# Minibinder mutations against a Paraburkholderia ethanolamine utilization protein

A tyrosine stands out on the β-strands that form this site on the Paraburkholderia ethanolamine utilization protein, here the target of a 73-residue minibinder. All structures are models, and all effects on binding are computed estimates with no experimental test behind them.

Target sequence: MDSGAVSVHFDSGHLFLDLSDGESVEFPLGWFPVLQAATETERGHFAISLDRQQLYWPDLDEEMSISALLQSLPDRTRH

Starting binder: PKYEVKSVEPGKEQEKAKEIIEKNGYEVLLSPFEVSLSELFELQEEEGPNAEIMYEKDPKTGERFFFLLKPIN

Structure prediction before any mutation:
Amino acid sequence: MDSGAVSVHFDSGHLFLDLSDGESVEFPLGWFPVLQAATETERGHFAISLDRQQLYWPDLDEEMSISALLQSLPDRTRH
Amino acid sequence: PKYEVKSVEPGKEQEKAKEIIEKNGYEVLLSPFEVSLSELFELQEEEGPNAEIMYEKDPKTGERFFFLLKPIN
Repeated sequence: MDSGAVSVHFDSGHLFLDLSDGESVEFPLGWFPVLQAATETERGHFAISLDRQQLYWPDLDEEMSISALLQSLPDRTRH
Repeated sequence: PKYEVKSVEPGKEQEKAKEIIEKNGYEVLLSPFEVSLSELFELQEEEGPNAEIMYEKDPKTGERFFFLLKPIN
């Protein structure tokens, strides 16, 4: 079962990514200055790639790789 | 819902995307070339929470093709 994007939603400081395995992962919205500056409508206008590995916001021309996002998380950095 | 592919000769990427979508249990409600992207977001709201806007990027041109999809029950 591949882990891929299912949905995205936001609060005042975070982007929440819902994954196909049922997990939800949060990222600080400040990591995405273009999304942070966007309106609620613009942030809500997103599309998911068919393989569920990328997100795209056409109003903003912003594209994100799910694998890159997940690799940036503290839990992904072992020590 | 009824839909129609606008392009008479859609690219191979569009045809492959449709096959993948249908194999994954989704009905393609609208395909690229039928409506504008803003119309897709409006139609997504009308279809309700189960409707998704998804896309495929042509690796040669970088062009993105958007679809309005709904899960098959």

That tyrosine, target Y56, meets binder Y55, R64 and F66. The binder's second strand forms backbone hydrogen bonds with target I48 and L50, while its second helix lies against target H45, F46 and P58. Target R52 and E63 supply charged partners.

Every mutation is in the binder. Each mutant is built on and compared with the reference, the best design so far.

## E52Q and R64L

With E52Q and R64L, predicted affinity is essentially unchanged. Glutamine in the second strand gives up the salt bridge to target R52, only grazing it and V6. Leucine in the third strand keeps contact with target Y56 but cannot pair with E63. Both salt bridges appear dispensable.

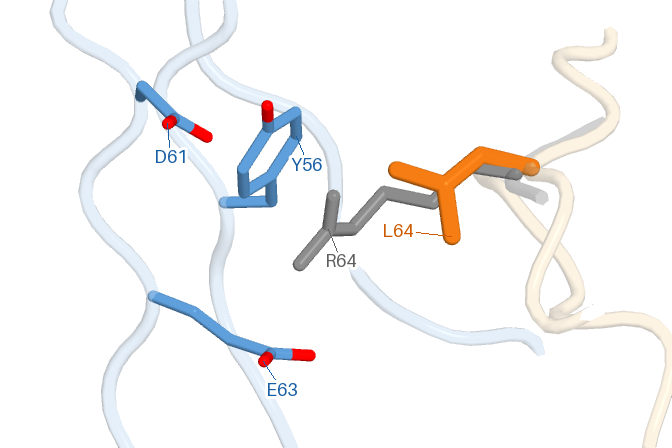
R64L beside target Y56, D61 and E63, with the old side chain gray, the new one orange and target residues blue, as in all close-ups. Only one of the repeated predictions is pictured each time, with dashes for its possible hydrogen bonds; the description keeps to bonds found in a majority of the models.

## Y55F and E56P

The calculation is indifferent to Y55F with E56P, both in the second strand. Phenylalanine loses the hydrogen bond to target E63 but retains the backbone pairing and rests against A47, I48, S49 and Y56. Proline touches target L50, as glutamate did. The tyrosine hydroxyl seems to add little.

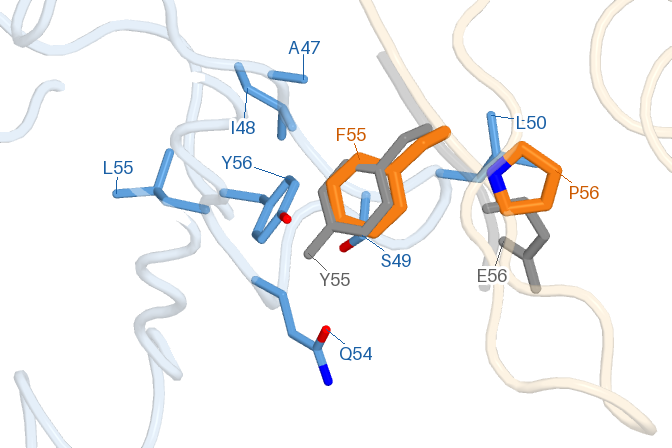
Y55F and E56P with target A47 through L50 and Q54 through Y56.

## I21T and Y55R

The I21T, Y55R mutant is expected to be a much weaker binder. In the reference, I21 of the first helix contacts target L50, and Y55 covers the surface between A47 and Y56. The mutant has no reliably modeled placement, so its contacts are unknown. Polar replacements may suit these largely nonpolar surfaces poorly, but their effects cannot be separated.

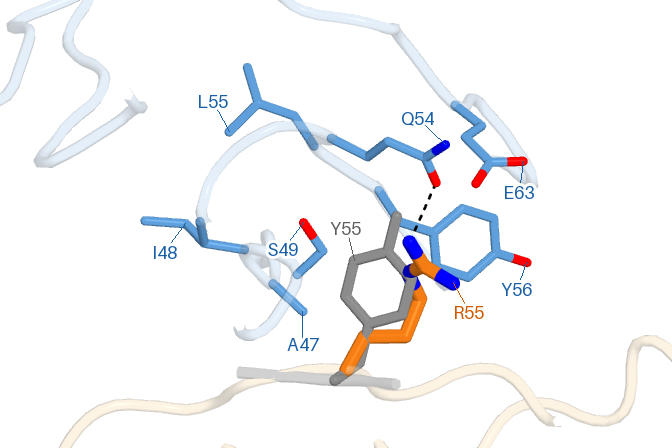
Y55R near target A47, I48, S49, Y56 and E63.

## F41Y and R64L

F41Y with R64L leaves predicted affinity about level. In the second helix, tyrosine keeps phenylalanine's contacts with target H45, F46 and P58 and adds a hydrogen bond to the F46 backbone. L64 again touches target Y56 without the E63 salt bridge. A gain and a loss may cancel, or both may be small.

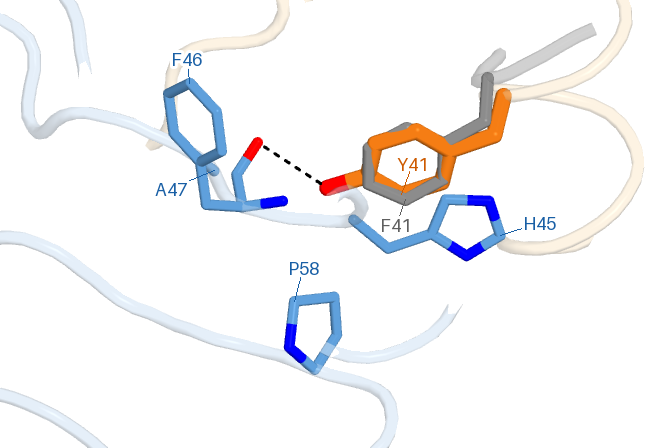
F41Y among target H45, F46, A47 and P58.

## E56A and R64M

Combining E56A and R64M makes little difference to the calculation. Alanine still reaches target L50, suggesting that this contact needs no long side chain. Methionine, like leucine, preserves the nonpolar contact with target Y56 while dropping the salt bridge.

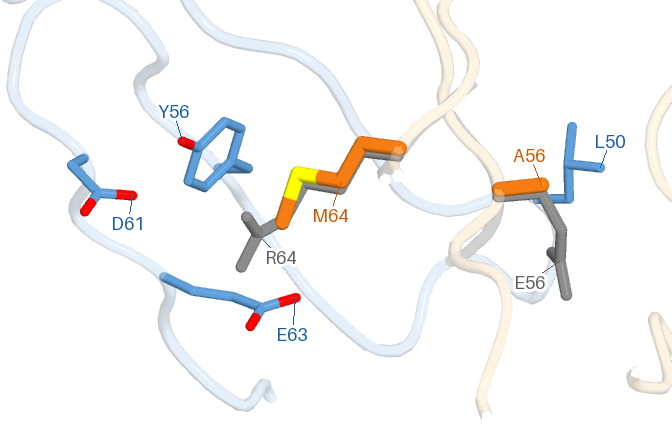
R64M and E56A with target L50, Y56, D61 and E63.

## E52F and K57M

The E52F, K57M mutant is expected to bind about as well as the reference. These second-strand positions lose their salt bridges to target R52 and E63, respectively, and neither new side chain finds a lasting partner. Exposed charge pairs often contribute little because water competes for them, which may apply here.

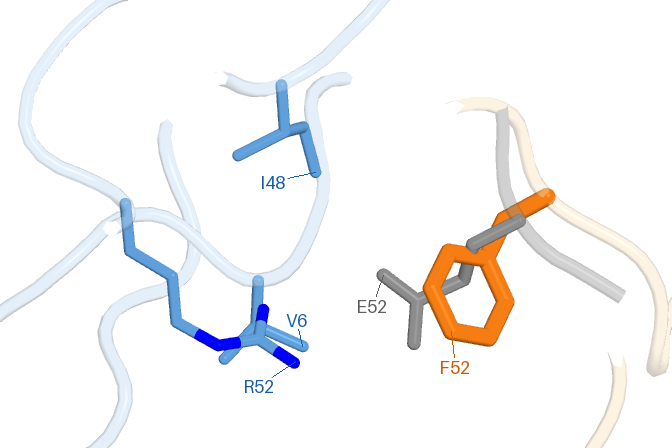
E52F near target V6, I48 and R52.

## Y55H and F67H

Predicted affinity is lower with Y55H and F67H. H55 keeps tyrosine's neighbors and backbone pairing but loses the hydrogen bond to target E63, and binder K57 loses its salt bridge too. Third-strand H67 gives up a faint contact with target L50.

Earlier mutants tolerate losing those E63 interactions. Likelier causes are the smaller, more polar ring at 55 or poorer internal packing at 67.

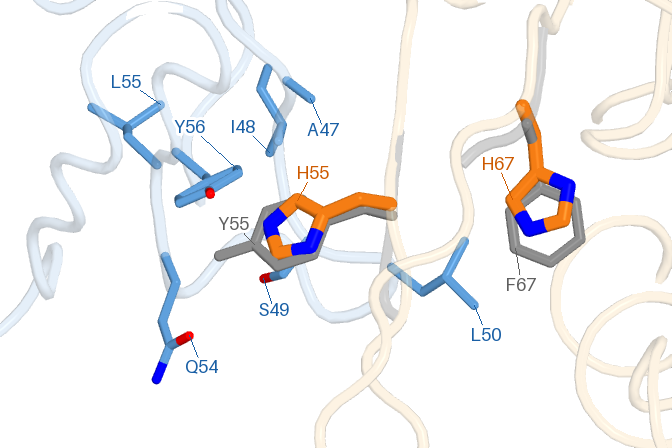
Y55H and F67H with target A47 through L50 and Q54 through Y56.

## P32S and F41Y

P32S with F41Y is favored by the calculation and becomes the reference. Loop position 32 has no persistent target contact with either side chain. Y41 again adds its hydrogen bond to the target F46 backbone, while binder R64 gains one to Y56 and binder F66 reaches P58. Since F41Y brings no net gain alongside R64L, the tyrosine cannot take sole credit.

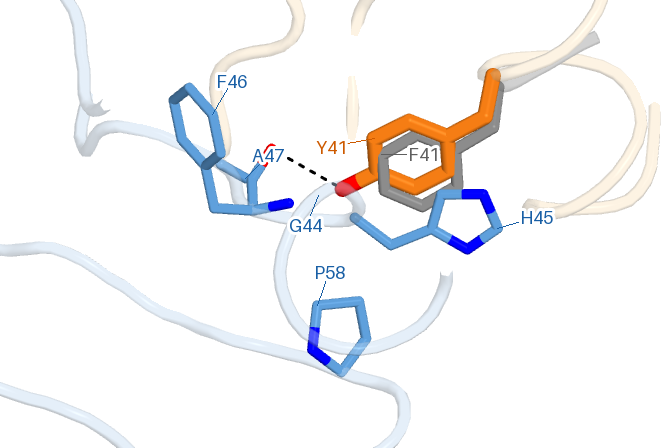
F41Y beside target G44 through A47 and P58.

## Y41N and R64Y

Y41N plus R64Y is expected to give a weaker binder. Asparagine touches only target H45, abandoning F46 and P58. Y64 lies against target Y56 and E63, with a hydrogen bond to E63 replacing arginine's salt bridge and its hydrogen bond to Y56. Binder Y55 also picks up target Q54 and L55. Position 64 has tolerated other replacements, so the missing ring at 41 is the likelier cause.

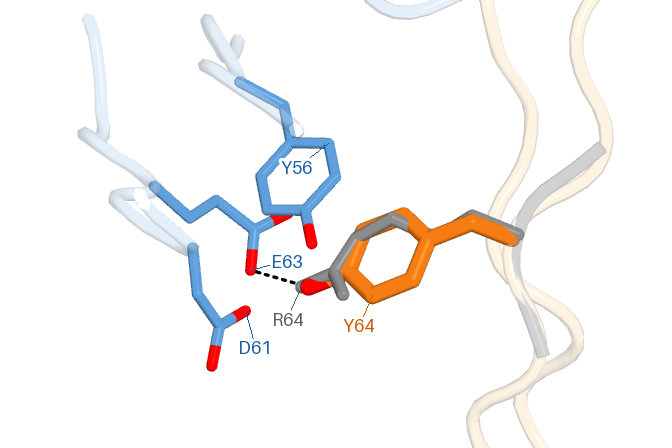
R64Y next to target Y56, D61 and E63.

## Y41F and L69V

Predicted affinity is higher with Y41F and L69V, and both are carried forward. Phenylalanine keeps target H45, F46 and P58 but loses the backbone hydrogen bond. Third-strand position 69 has no stable target contact before or after, although binder I20 now meets target L50. A subtle shift within the binder might be responsible; the contacts do not settle it.

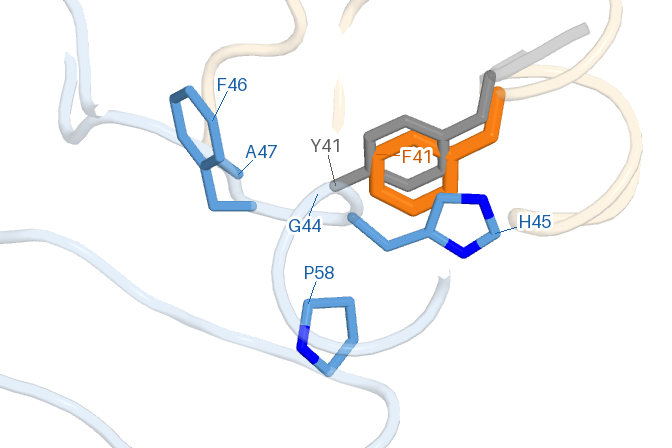
Y41F beside target G44 through A47 and P58.

## I53L and R64K

The calculation rates I53L with R64K on a par with the reference. Second-strand L53 keeps the contact with target A47 and the backbone hydrogen bond to I48, which needs no particular side chain. K64 touches target Y56 but, despite its charge, loses the E63 salt bridge. Binder I20 also loses target L50, with no evident net cost.

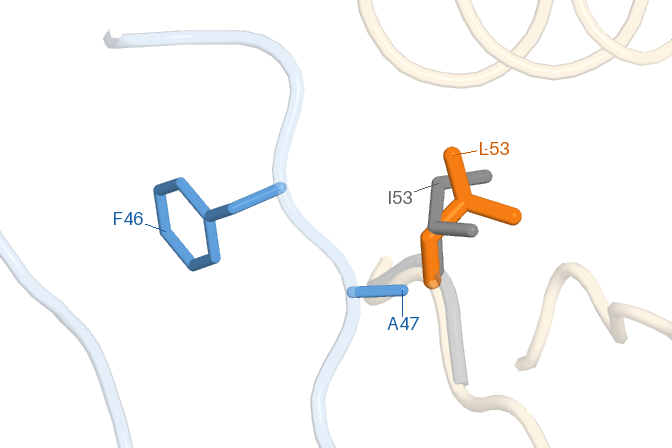
I53L near target F46 and A47.

## N50D and E52I

For N50D with E52I, predicted affinity scarcely moves. Binder loop position 50 has no lasting target contact in either form. I52 merely brushes target R52, another sign that glutamate's salt bridge is optional.

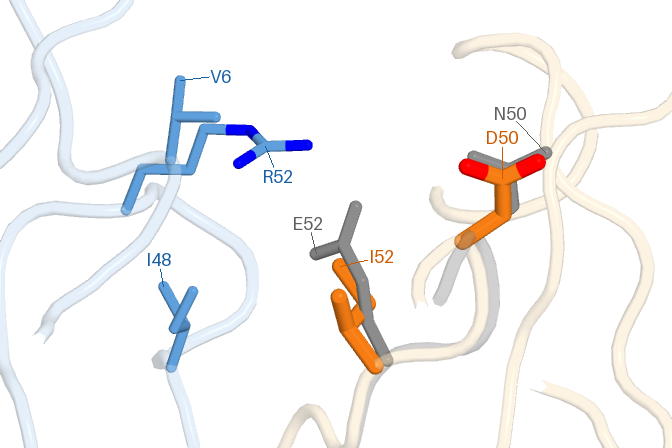
E52I and N50D with target V6, I48 and R52.

## F41Y and E56D

The F41Y, E56D mutant is expected to be a stronger binder and takes over as the reference. Y41 restores the hydrogen bond to the target F46 backbone, and the shorter aspartate keeps contact with target L50. Swaps between phenylalanine and tyrosine have now accompanied gains in both directions, so the hydroxyl's own value remains uncertain.

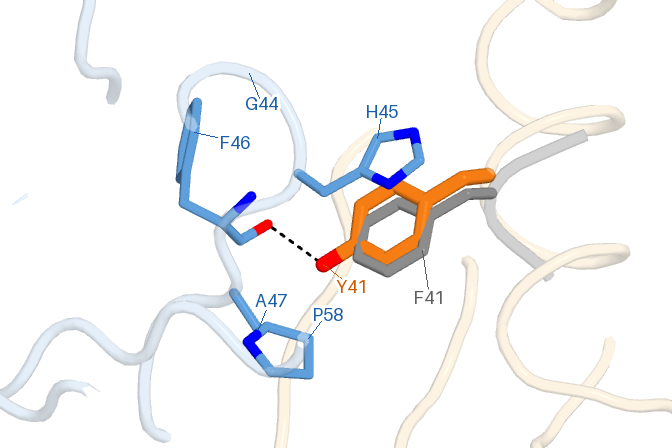
F41Y beside target G44 through A47 and P58.

## Y26W and Y41S

Y26W with Y41S is disfavored by the calculation. In the first strand, tryptophan loses tyrosine's hydrogen bond to target R52 and only skims that residue. S41 retains target H45 but loses F46 and P58. The resemblance to Y41N suggests that a small polar side chain leaves this patch uncovered, though W26 may contribute.

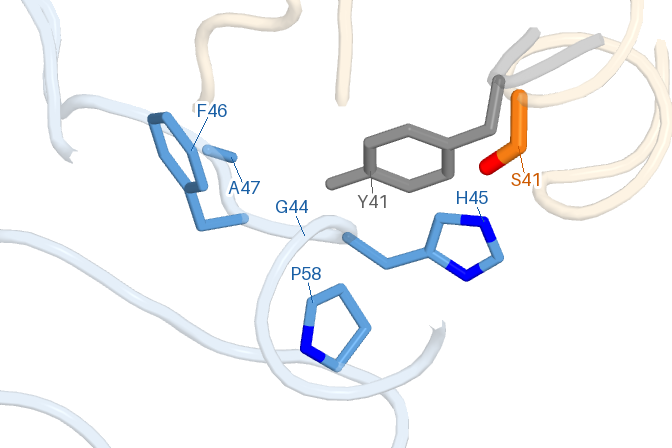
Y41S beside target G44 through A47 and P58.

## I21L and E34Q

I21L and E34Q together leave predicted affinity much the same. Leucine takes over isoleucine's contact with target L50, as suits a similarly sized nonpolar residue. Loop position 34 has no sustained target contact with or without its charge.

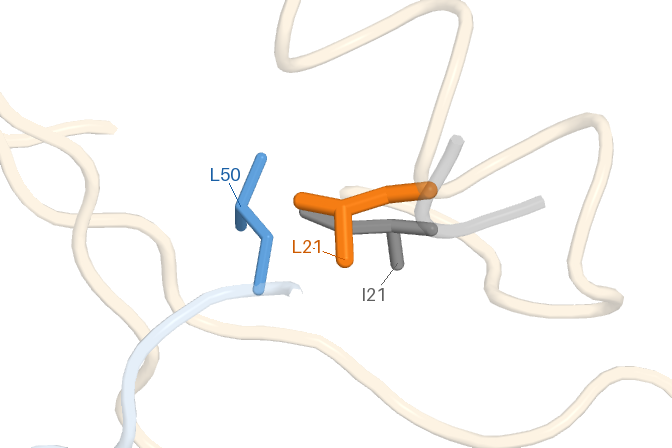
I21L against target L50.

## N24E and E52Q

The calculation shows no clear preference for or against N24E with E52Q. First-helix position 24 exchanges a light touch on target L50 for a salt bridge to R52. Q52 surrenders its own bridge, just grazing target V6, I48 and R52, and binder Y26 loses its hydrogen bond to R52. The target arginine seems able to change partners at little cost.

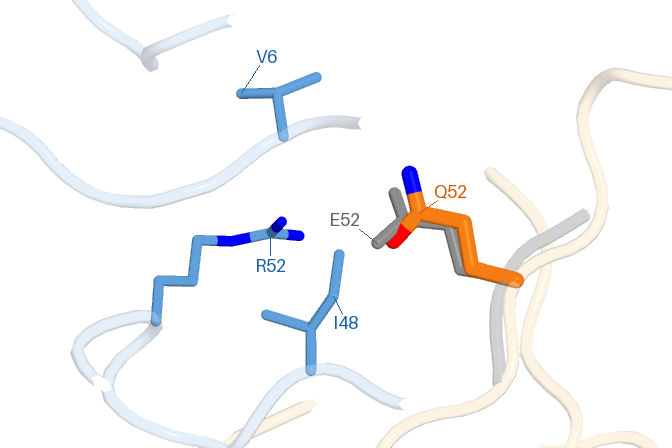
E52Q near target V6, I48 and R52.

## The resulting design

The best design is the F41Y, E56D mutant, which also inherits P32S and L69V. Its interface is modeled with confidence, and its predicted affinity is far higher than that of the starting binder.

Final binder: PKYEVKSVEPGKEQEKAKEIIEKNGYEVLLSSFEVSLSELYELQEEEGPNAEIMYDKDPKTGERFFFLVKPIN

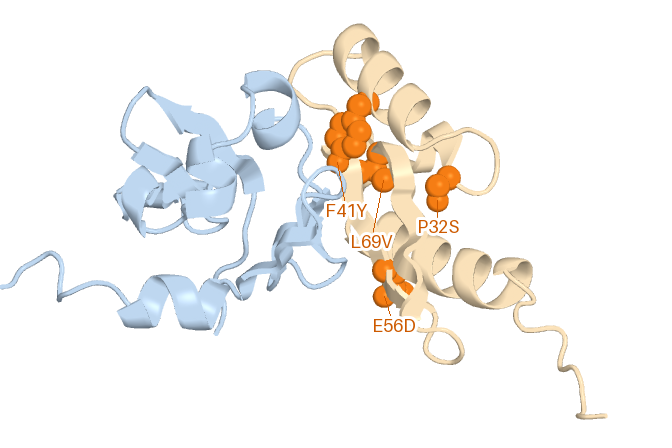
The final complex, with the target pale blue, the binder pale orange and side chains that differ from the start as orange spheres.

## What this target wants

The predictions favor a binder strand whose positions 53 and 55 pair with the backbone of target I48 and L50, flanked by aromatic side chains. Phenylalanine or tyrosine suits binder position 55, between target A47 and Y56, and position 41, against target H45, F46 and P58. Isoleucine or leucine fits at 21, beside target L50, and at 53, beside A47. Binder L37, M54 and F66 add nonpolar contacts but are never varied.

Individual salt bridges to target R52 and E63 appear optional, and binder positions 52, 56 and 64 accept varied side chains. S32 and V69 are favored in combination despite making no steady target contact. The predictions argue against asparagine or serine at 41 and histidine or arginine at 55, although each is tested only alongside another mutation.